Researcher: A glycine between two acidic residues marks a surface loop of our target, a dTTP/UTP pyrophosphatase from the Bacteroidota/Chlorobiota group.

Target: MLKTGLKIYLASKSPRRRKLLKQLGIKFTSLSVDLNEEILDGEHPVATVKRLALHKSDSAVPKIKNGIVITADTIVVLKNEIIGKPENRDDAFNILTKLSGKTHKVYTGFVVRNLATKKKITGYEKTDVTFRKLLPDEIRDYIKTGSPMDKAGAYGIQDDFGAVFVKKIDGCYYNVVGLPLQKVYKALLEIL

Starting minibinder: MKNRYSPGFTRRQLREFMEFQRRFIALVERKARAKGGYTPSILAQLAYLHAEYALLEEALAAA

Folding the sequences together gives this model.
Amino acid sequence: MLKTGLKIYLASKSPRRRKLLKQLGIKFTSLSVDLNEEILDGEHPVATVKRLALHKSDSAVPKIKNGIVITADTIVVLKNEIIGKPENRDDAFNILTKLSGKTHKVYTGFVVRNLATKKKITGYEKTDVTFRKLLPDEIRDYIKTGSPMDKAGAYGIQDDFGAVFVKKIDGCYYNVVGLPLQKVYKALLEIL
Amino acid sequence: MKNRYSPGFTRRQLREFMEFQRRFIALVERKARAKGGYTPSILAQLAYLHAEYALLEEALAAA
Repeated sequence: MLKTGLKIYLASKSPRRRKLLKQLGIKFTSLSVDLNEEILDGEHPVATVKRLALHKSDSAVPKIKNGIVITADTIVVLKNEIIGKPENRDDAFNILTKLSGKTHKVYTGFVVRNLATKKKITGYEKTDVTFRKLLPDEIRDYIKTGSPMDKAGAYGIQDDFGAVFVKKIDGCYYNVVGLPLQKVYKALLEIL
Repeated sequence: MKNRYSPGFTRRQLREFMEFQRRFIALVERKARAKGGYTPSILAQLAYLHAEYALLEEALAAA
């Protein structure tokens, strides 16, 4: 179990990341970072998520007097296509139809930064997620819930009906939710 | 000069990034042929992609 006198900040708007970090039994403060995030043509997913997580980290630093800052960024990739949040319900249907019966990758980049020592750890996690074949009616019913609209790949798996679409996860479950807890915890131990 | 790929990536990762970039360039070129040619916008995109590929080559050489 992590023991420190330093304040810990989660610089994320994601309620899913907040829930995940709470599982570690540590106290932390959430804060928002307002920035433009851009997917660059041709950039590999690993480079993308590390860059975006670092950008969030750099943007969070001026808002914090001292302590440890955690940032993260998550994308969904099918073959060579980065799949973002749905633009509308028709896009959500198209996204879920593309993922149906296939294996996609979830990448999360993260940064853990100690402002007192100026140490910084950047890492990432990749998880393969396999969907069973989905019927159009079940996709439409899921979209009616509104749950897809704030999620890359148009689905969730934690406290989310999207869990029933997933046939197999090869890798870190928590990464698919939005924060690879094992690697983030290891980074927290190393940053102290 | 700053190369955003120099710090923090292994040789294996850089080779994977280069392969990914190569495939993306090929996709852009296929899209251009389907539209009947290379517009100024597509040419600008390809120039950007080739410049990014050169950064990856430089980072690999330094890694």

How do they meet?

Modeller: Nothing here is synthesized or tested; structures and outcomes are all predictions. The binder's first helix lays Phe17, Phe20 and Phe24 along the target from Asp41, past that glycine, Gly42, to Ala47. Its second helix reaches Asp41, and its leading loop approaches Glu43 and Lys50.

Researcher: What about mutating the binder's Arg4 to Leu, Glu16 to Asp and Leu49 to Gln?

Modeller: That mutant ranks far worse, with no reliable pose. Leucine cannot make Arg4's salt bridge to the target's Glu43, and polar glutamine may be a poor substitute for Leu49 against Asp41.

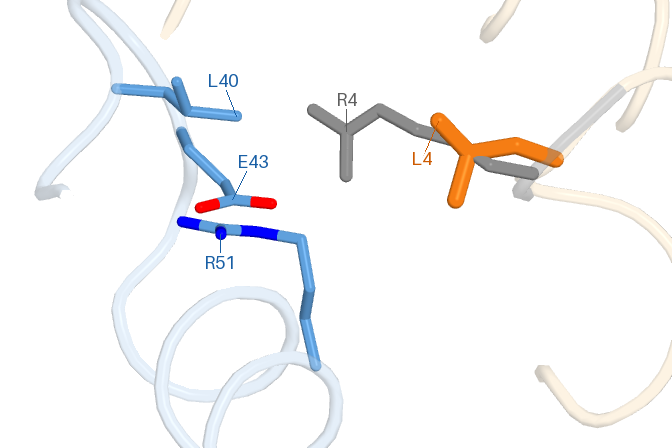
Arg4 to Leu, overlaid on the starting pose near Leu40, Glu43 and Arg51, with the old side chain gray, the new orange and target residues blue. In every panel, a dashed line is a polar contact in that particular model; the text goes by what most predictions agree on, which may be fewer bonds.

Researcher: Arg4 to Leu with Phe24 to Leu and Tyr48 to Phe?

Modeller: Predicted affinity decreases sharply, and placement is uncertain. Besides removing that bridging charge, it takes away the ring covering the target's Asp41 and Gly42. Glycine leaves backbone exposed, which suits a flat ring.

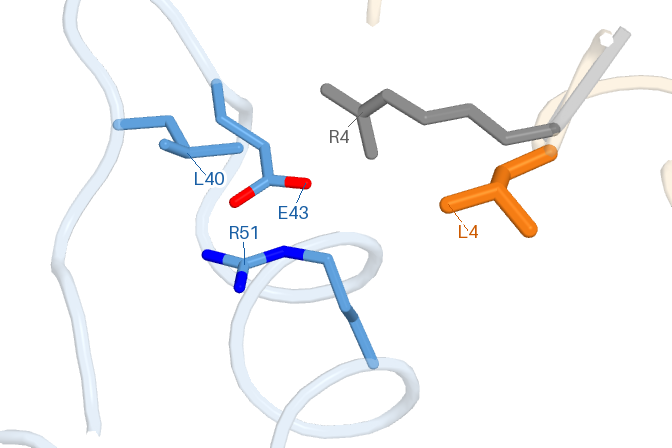
Arg4 to Leu, overlaid on the starting pose near the target's Leu40, Glu43 and Arg51.

Researcher: Glu16 to Asn, Gln21 to Tyr and Phe24 to Gln?

Modeller: It is predicted to bind much more weakly, without a dependable pose. Gln21 and Phe24 both rest on the target's Gly42, so a bulkier residue beside a newly polar one may spoil the fit.

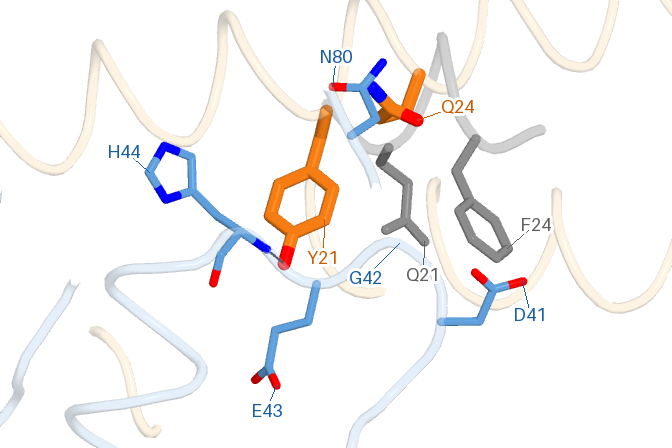
Gln21 to Tyr and Phe24 to Gln near the target's Asp41 to His44 and Asn80.

Researcher: Phe9 to Met, Phe20 to Tyr, Arg23 to Lys and Gln45 to Arg?

Modeller: This ranks far worse, its placement unresolved. Phe20 spans the target's Gly42 to Pro45 and Asn80, possibly leaving little room for a hydroxyl, though four simultaneous mutations obscure the cause.

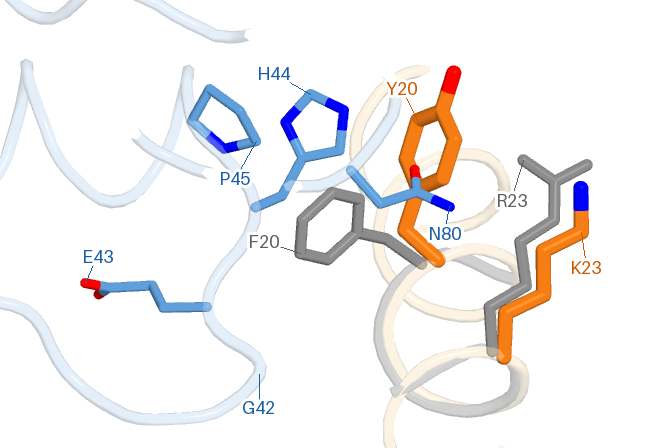
Phe20 to Tyr and Arg23 to Lys, overlaid on the starting pose near the target's Gly42 to Pro45 and Asn80.

Researcher: Gly8 to Trp, Phe9 to Met and Phe17 to Val?

Modeller: Predicted binding is far worse, with no trustworthy pose. Valine probably cannot match Phe17's reach across the target's His44, Val46 and Ala47, while tryptophan adds bulk near Lys50.

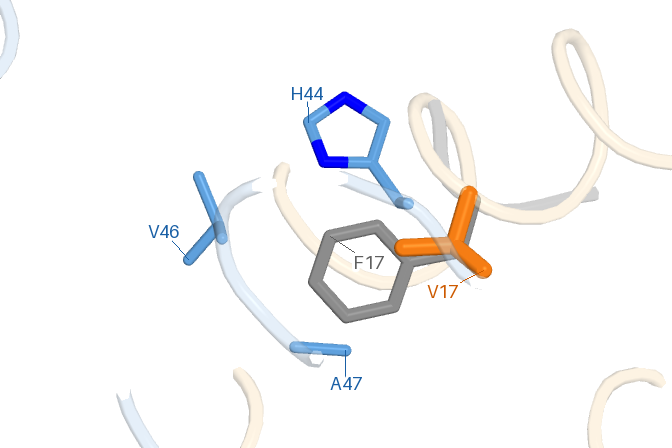
Phe17 to Val, overlaid on the starting pose near the target's His44, Val46 and Ala47.

Researcher: Phe17 to Arg, Phe20 to Glu and Leu49 to Met?

Modeller: Predicted affinity decreases steeply, and no pose is convincing. Charges replace two rings lying on the target's His44 and its neighbours, and burying charge is generally costly.

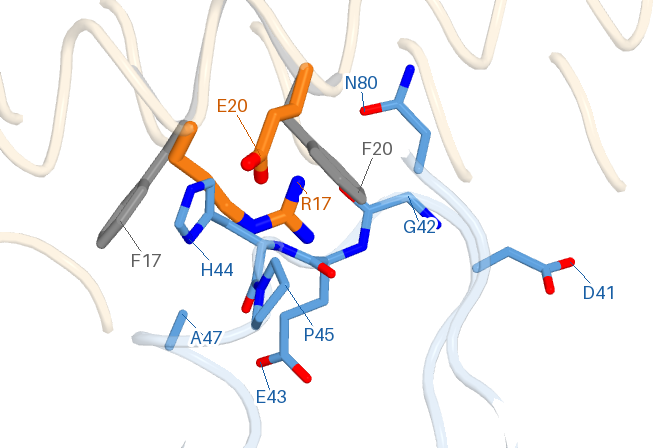
Phe17 to Arg and Phe20 to Glu, overlaid on the starting pose near the target's Asp41 to Pro45 and Ala47.

Researcher: Arg4 to Thr, Phe9 to Trp, Phe20 to Arg and Arg23 to Asn?

Modeller: It ranks far worse and cannot be placed reliably. Both binder side chains that meet the target's Glu43 are replaced, and a new arginine at 20 apparently does not compensate.

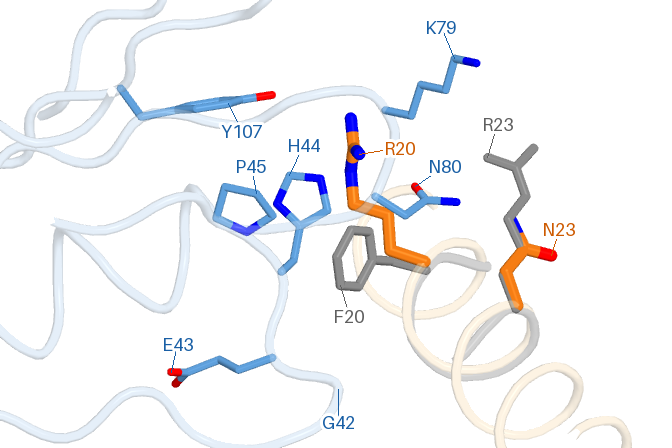
Phe20 to Arg and Arg23 to Asn, overlaid on the starting pose near the target's Gly42 to Pro45, Lys79 and Asn80.

Researcher: Phe17 to Tyr, Phe20 to Glu and Phe24 to Leu?

Modeller: Much weaker binding is predicted, with the pose in doubt. The whole phenylalanine row changes, and the target's Glu43 might repel the new glutamate.

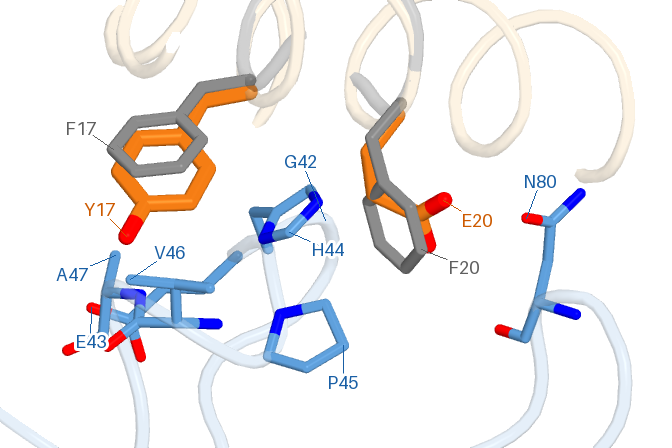
Phe17 to Tyr and Phe20 to Glu, overlaid on the starting pose near the target's Gly42 to Ala47.

Researcher: Glu16 to Met, Phe17 to Met, Phe20 to Val and Leu49 to Tyr?

Modeller: This ranks far worse, lacking a clear pose. Positions 17 and 20 stay hydrophobic, suggesting that shape also matters around the target's His44, although the other mutations could be responsible.

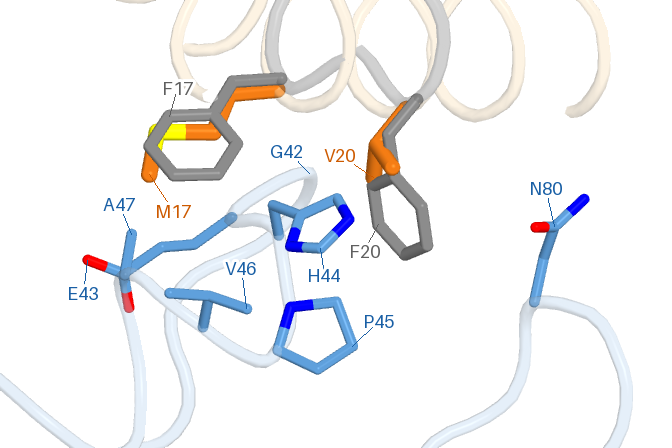
Phe17 to Met and Phe20 to Val, overlaid on the starting pose near the target's Gly42 to Ala47.

Researcher: Phe17 to Met, Phe20 to His and Phe24 to Trp?

Modeller: It is predicted to bind far worse, in no definite position. Histidine is more polar than phenylalanine and tryptophan larger, so these rings may fit poorly over the target's Gly42.

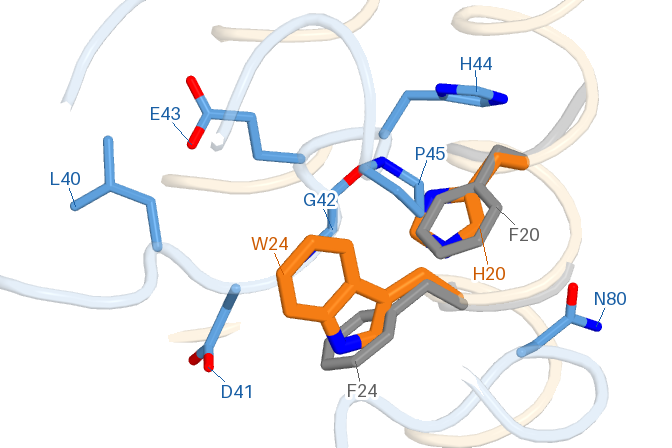
Phe20 to His and Phe24 to Trp, overlaid on the starting pose near the target's Leu40 to Pro45.

Researcher: Arg4 to Lys, Phe9 to Glu, Arg23 to Thr and Phe24 to Leu?

Modeller: Predicted affinity decreases greatly, with no credible pose, so the starting design remains the running best. Lysine preserves the charge facing the target's Glu43, but the rings on Gly42 and Ala47 from positions 24 and 9 are gone.

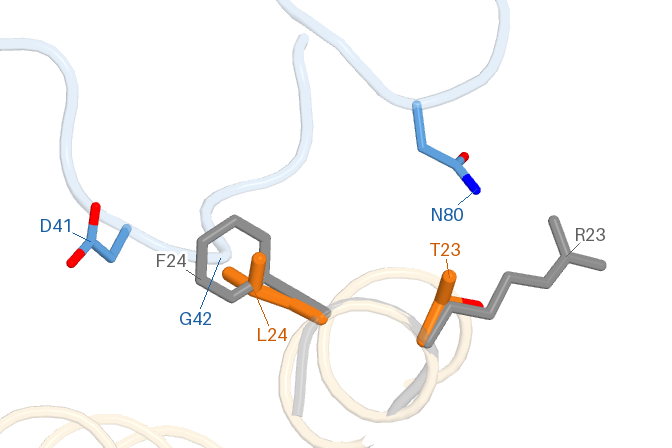
Phe24 to Leu and Arg23 to Thr, overlaid on the starting pose near the target's Asp41, Gly42 and Asn80.

Researcher: Pro7 to Glu, Phe9 to Asn, Gln13 to Glu and Gln45 to Arg?

Modeller: This mutant ranks better and becomes the running best. Glu7, where proline had no lasting contact, forms a salt bridge with the target's Lys120. Asn9 trades packing on Ala47 and Lys50 for a hydrogen bond to Lys50. Glu13 bridges to that lysine too, whereas glutamine only brushed Val46 and Tyr124. Arg45 replaces a hydrogen bond to Asp41 with packing and a salt bridge.

The binder's Phe20 loses Asn80, and Gln21 loosens from Gly42. Charge pairing plausibly outweighs this, but no single mutation can be credited.

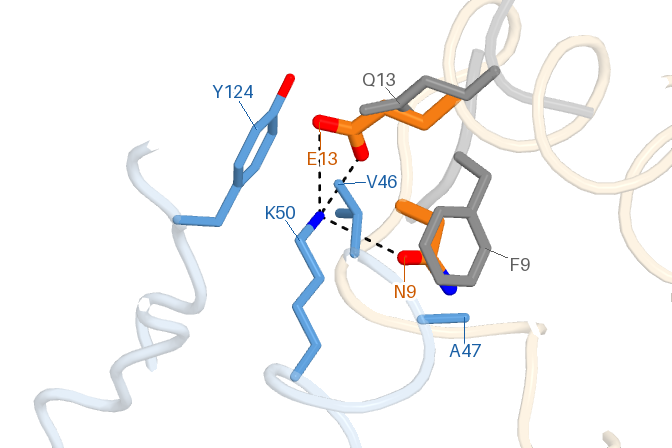
Phe9 to Asn and Gln13 to Glu near the target's Val46, Ala47, Lys50 and Tyr124.

Researcher: From there, Asn9 to Phe, Glu13 to His, Gln21 to Thr and Arg45 to Gln?

Modeller: It is predicted to bind more weakly. Phe9 regains its packing, His13 rests on and hydrogen-bonds to the target's Tyr124, Thr21 bonds to Gly42's backbone, and Phe20 recovers Asn80. Yet Lys50 loses its bonds from positions 9 and 13, and Asp41's salt bridge reverts to a hydrogen bond. Those charged partners seem worth more than the added contacts.

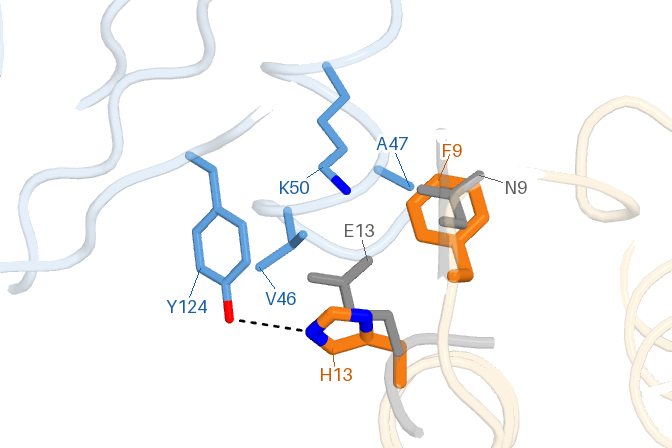
Asn9 to Phe and Glu13 to His near the target's Val46, Ala47, Lys50 and Tyr124.

Researcher: On the running best, Glu13 to Met, Phe17 to Gln, Phe24 to Pro and Tyr48 to Asp?

Modeller: That ranks far worse, with no reliable placement. It removes two phenylalanines and the acid pairing with the target's Lys50. Proline may distort the first helix, and Asp41 could repel the aspartate replacing Tyr48, which lies against it.

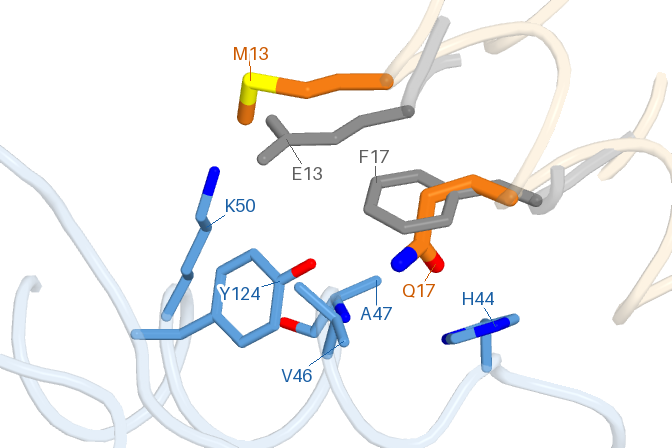
Glu13 to Met and Phe17 to Gln, overlaid on the running best's pose near the target's His44, Val46, Ala47 and Lys50.

Researcher: Gln21 to Ser, Leu43 to Arg and Glu58 to Gln?

Modeller: Predicted affinity increases, and these mutations join the running best. Gln21 only grazed the target's Gly42, and none of the new residues touches the target consistently. The binder's Arg4 gains packing on Arg51, but the contacts do not really explain the improvement.

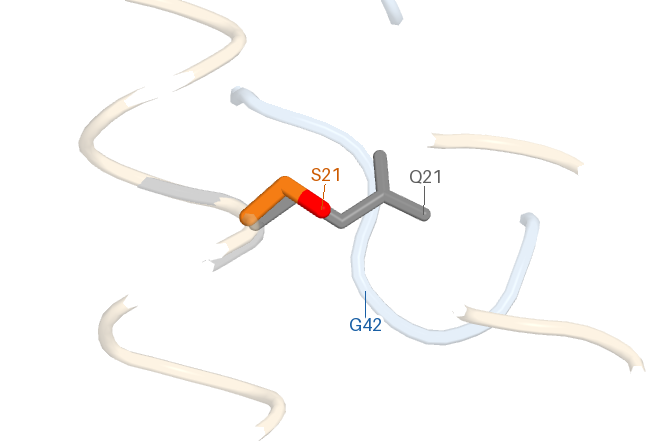
Gln21 to Ser near the target's Gly42.

Researcher: Which design is best overall?

Modeller: That one, which ranks far better than the start and has a confidently predicted interface: MKNRYSEGNTRRELREFMEFSRRFIALVERKARAKGGYTPSIRARLAYLHAEYALLEQALAAA

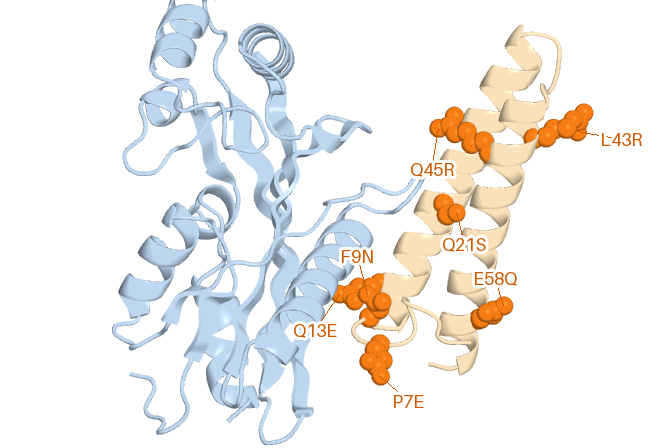
The final complex, with the target pale blue, the binder pale orange and changed side chains as orange spheres.

Researcher: What does this target want from a binder?

Modeller: The predictions favor phenylalanines at binder positions 17, 20 and 24, covering the target from Asp41 to Ala47. Around them, they favor complementary charges: Arg4 for the target's Glu43, Glu7 for Lys120, Glu13 for Lys50, and Arg45 for Asp41. The binder's Asn9 and Gly8 backbone also hydrogen-bond to Lys50, while Tyr48 and Leu49 rest against Asp41.

They disfavor giving up those salt bridges or replacing the phenylalanines, even with similar residues. Every mutation came with others, however, so each position's importance remains an inference.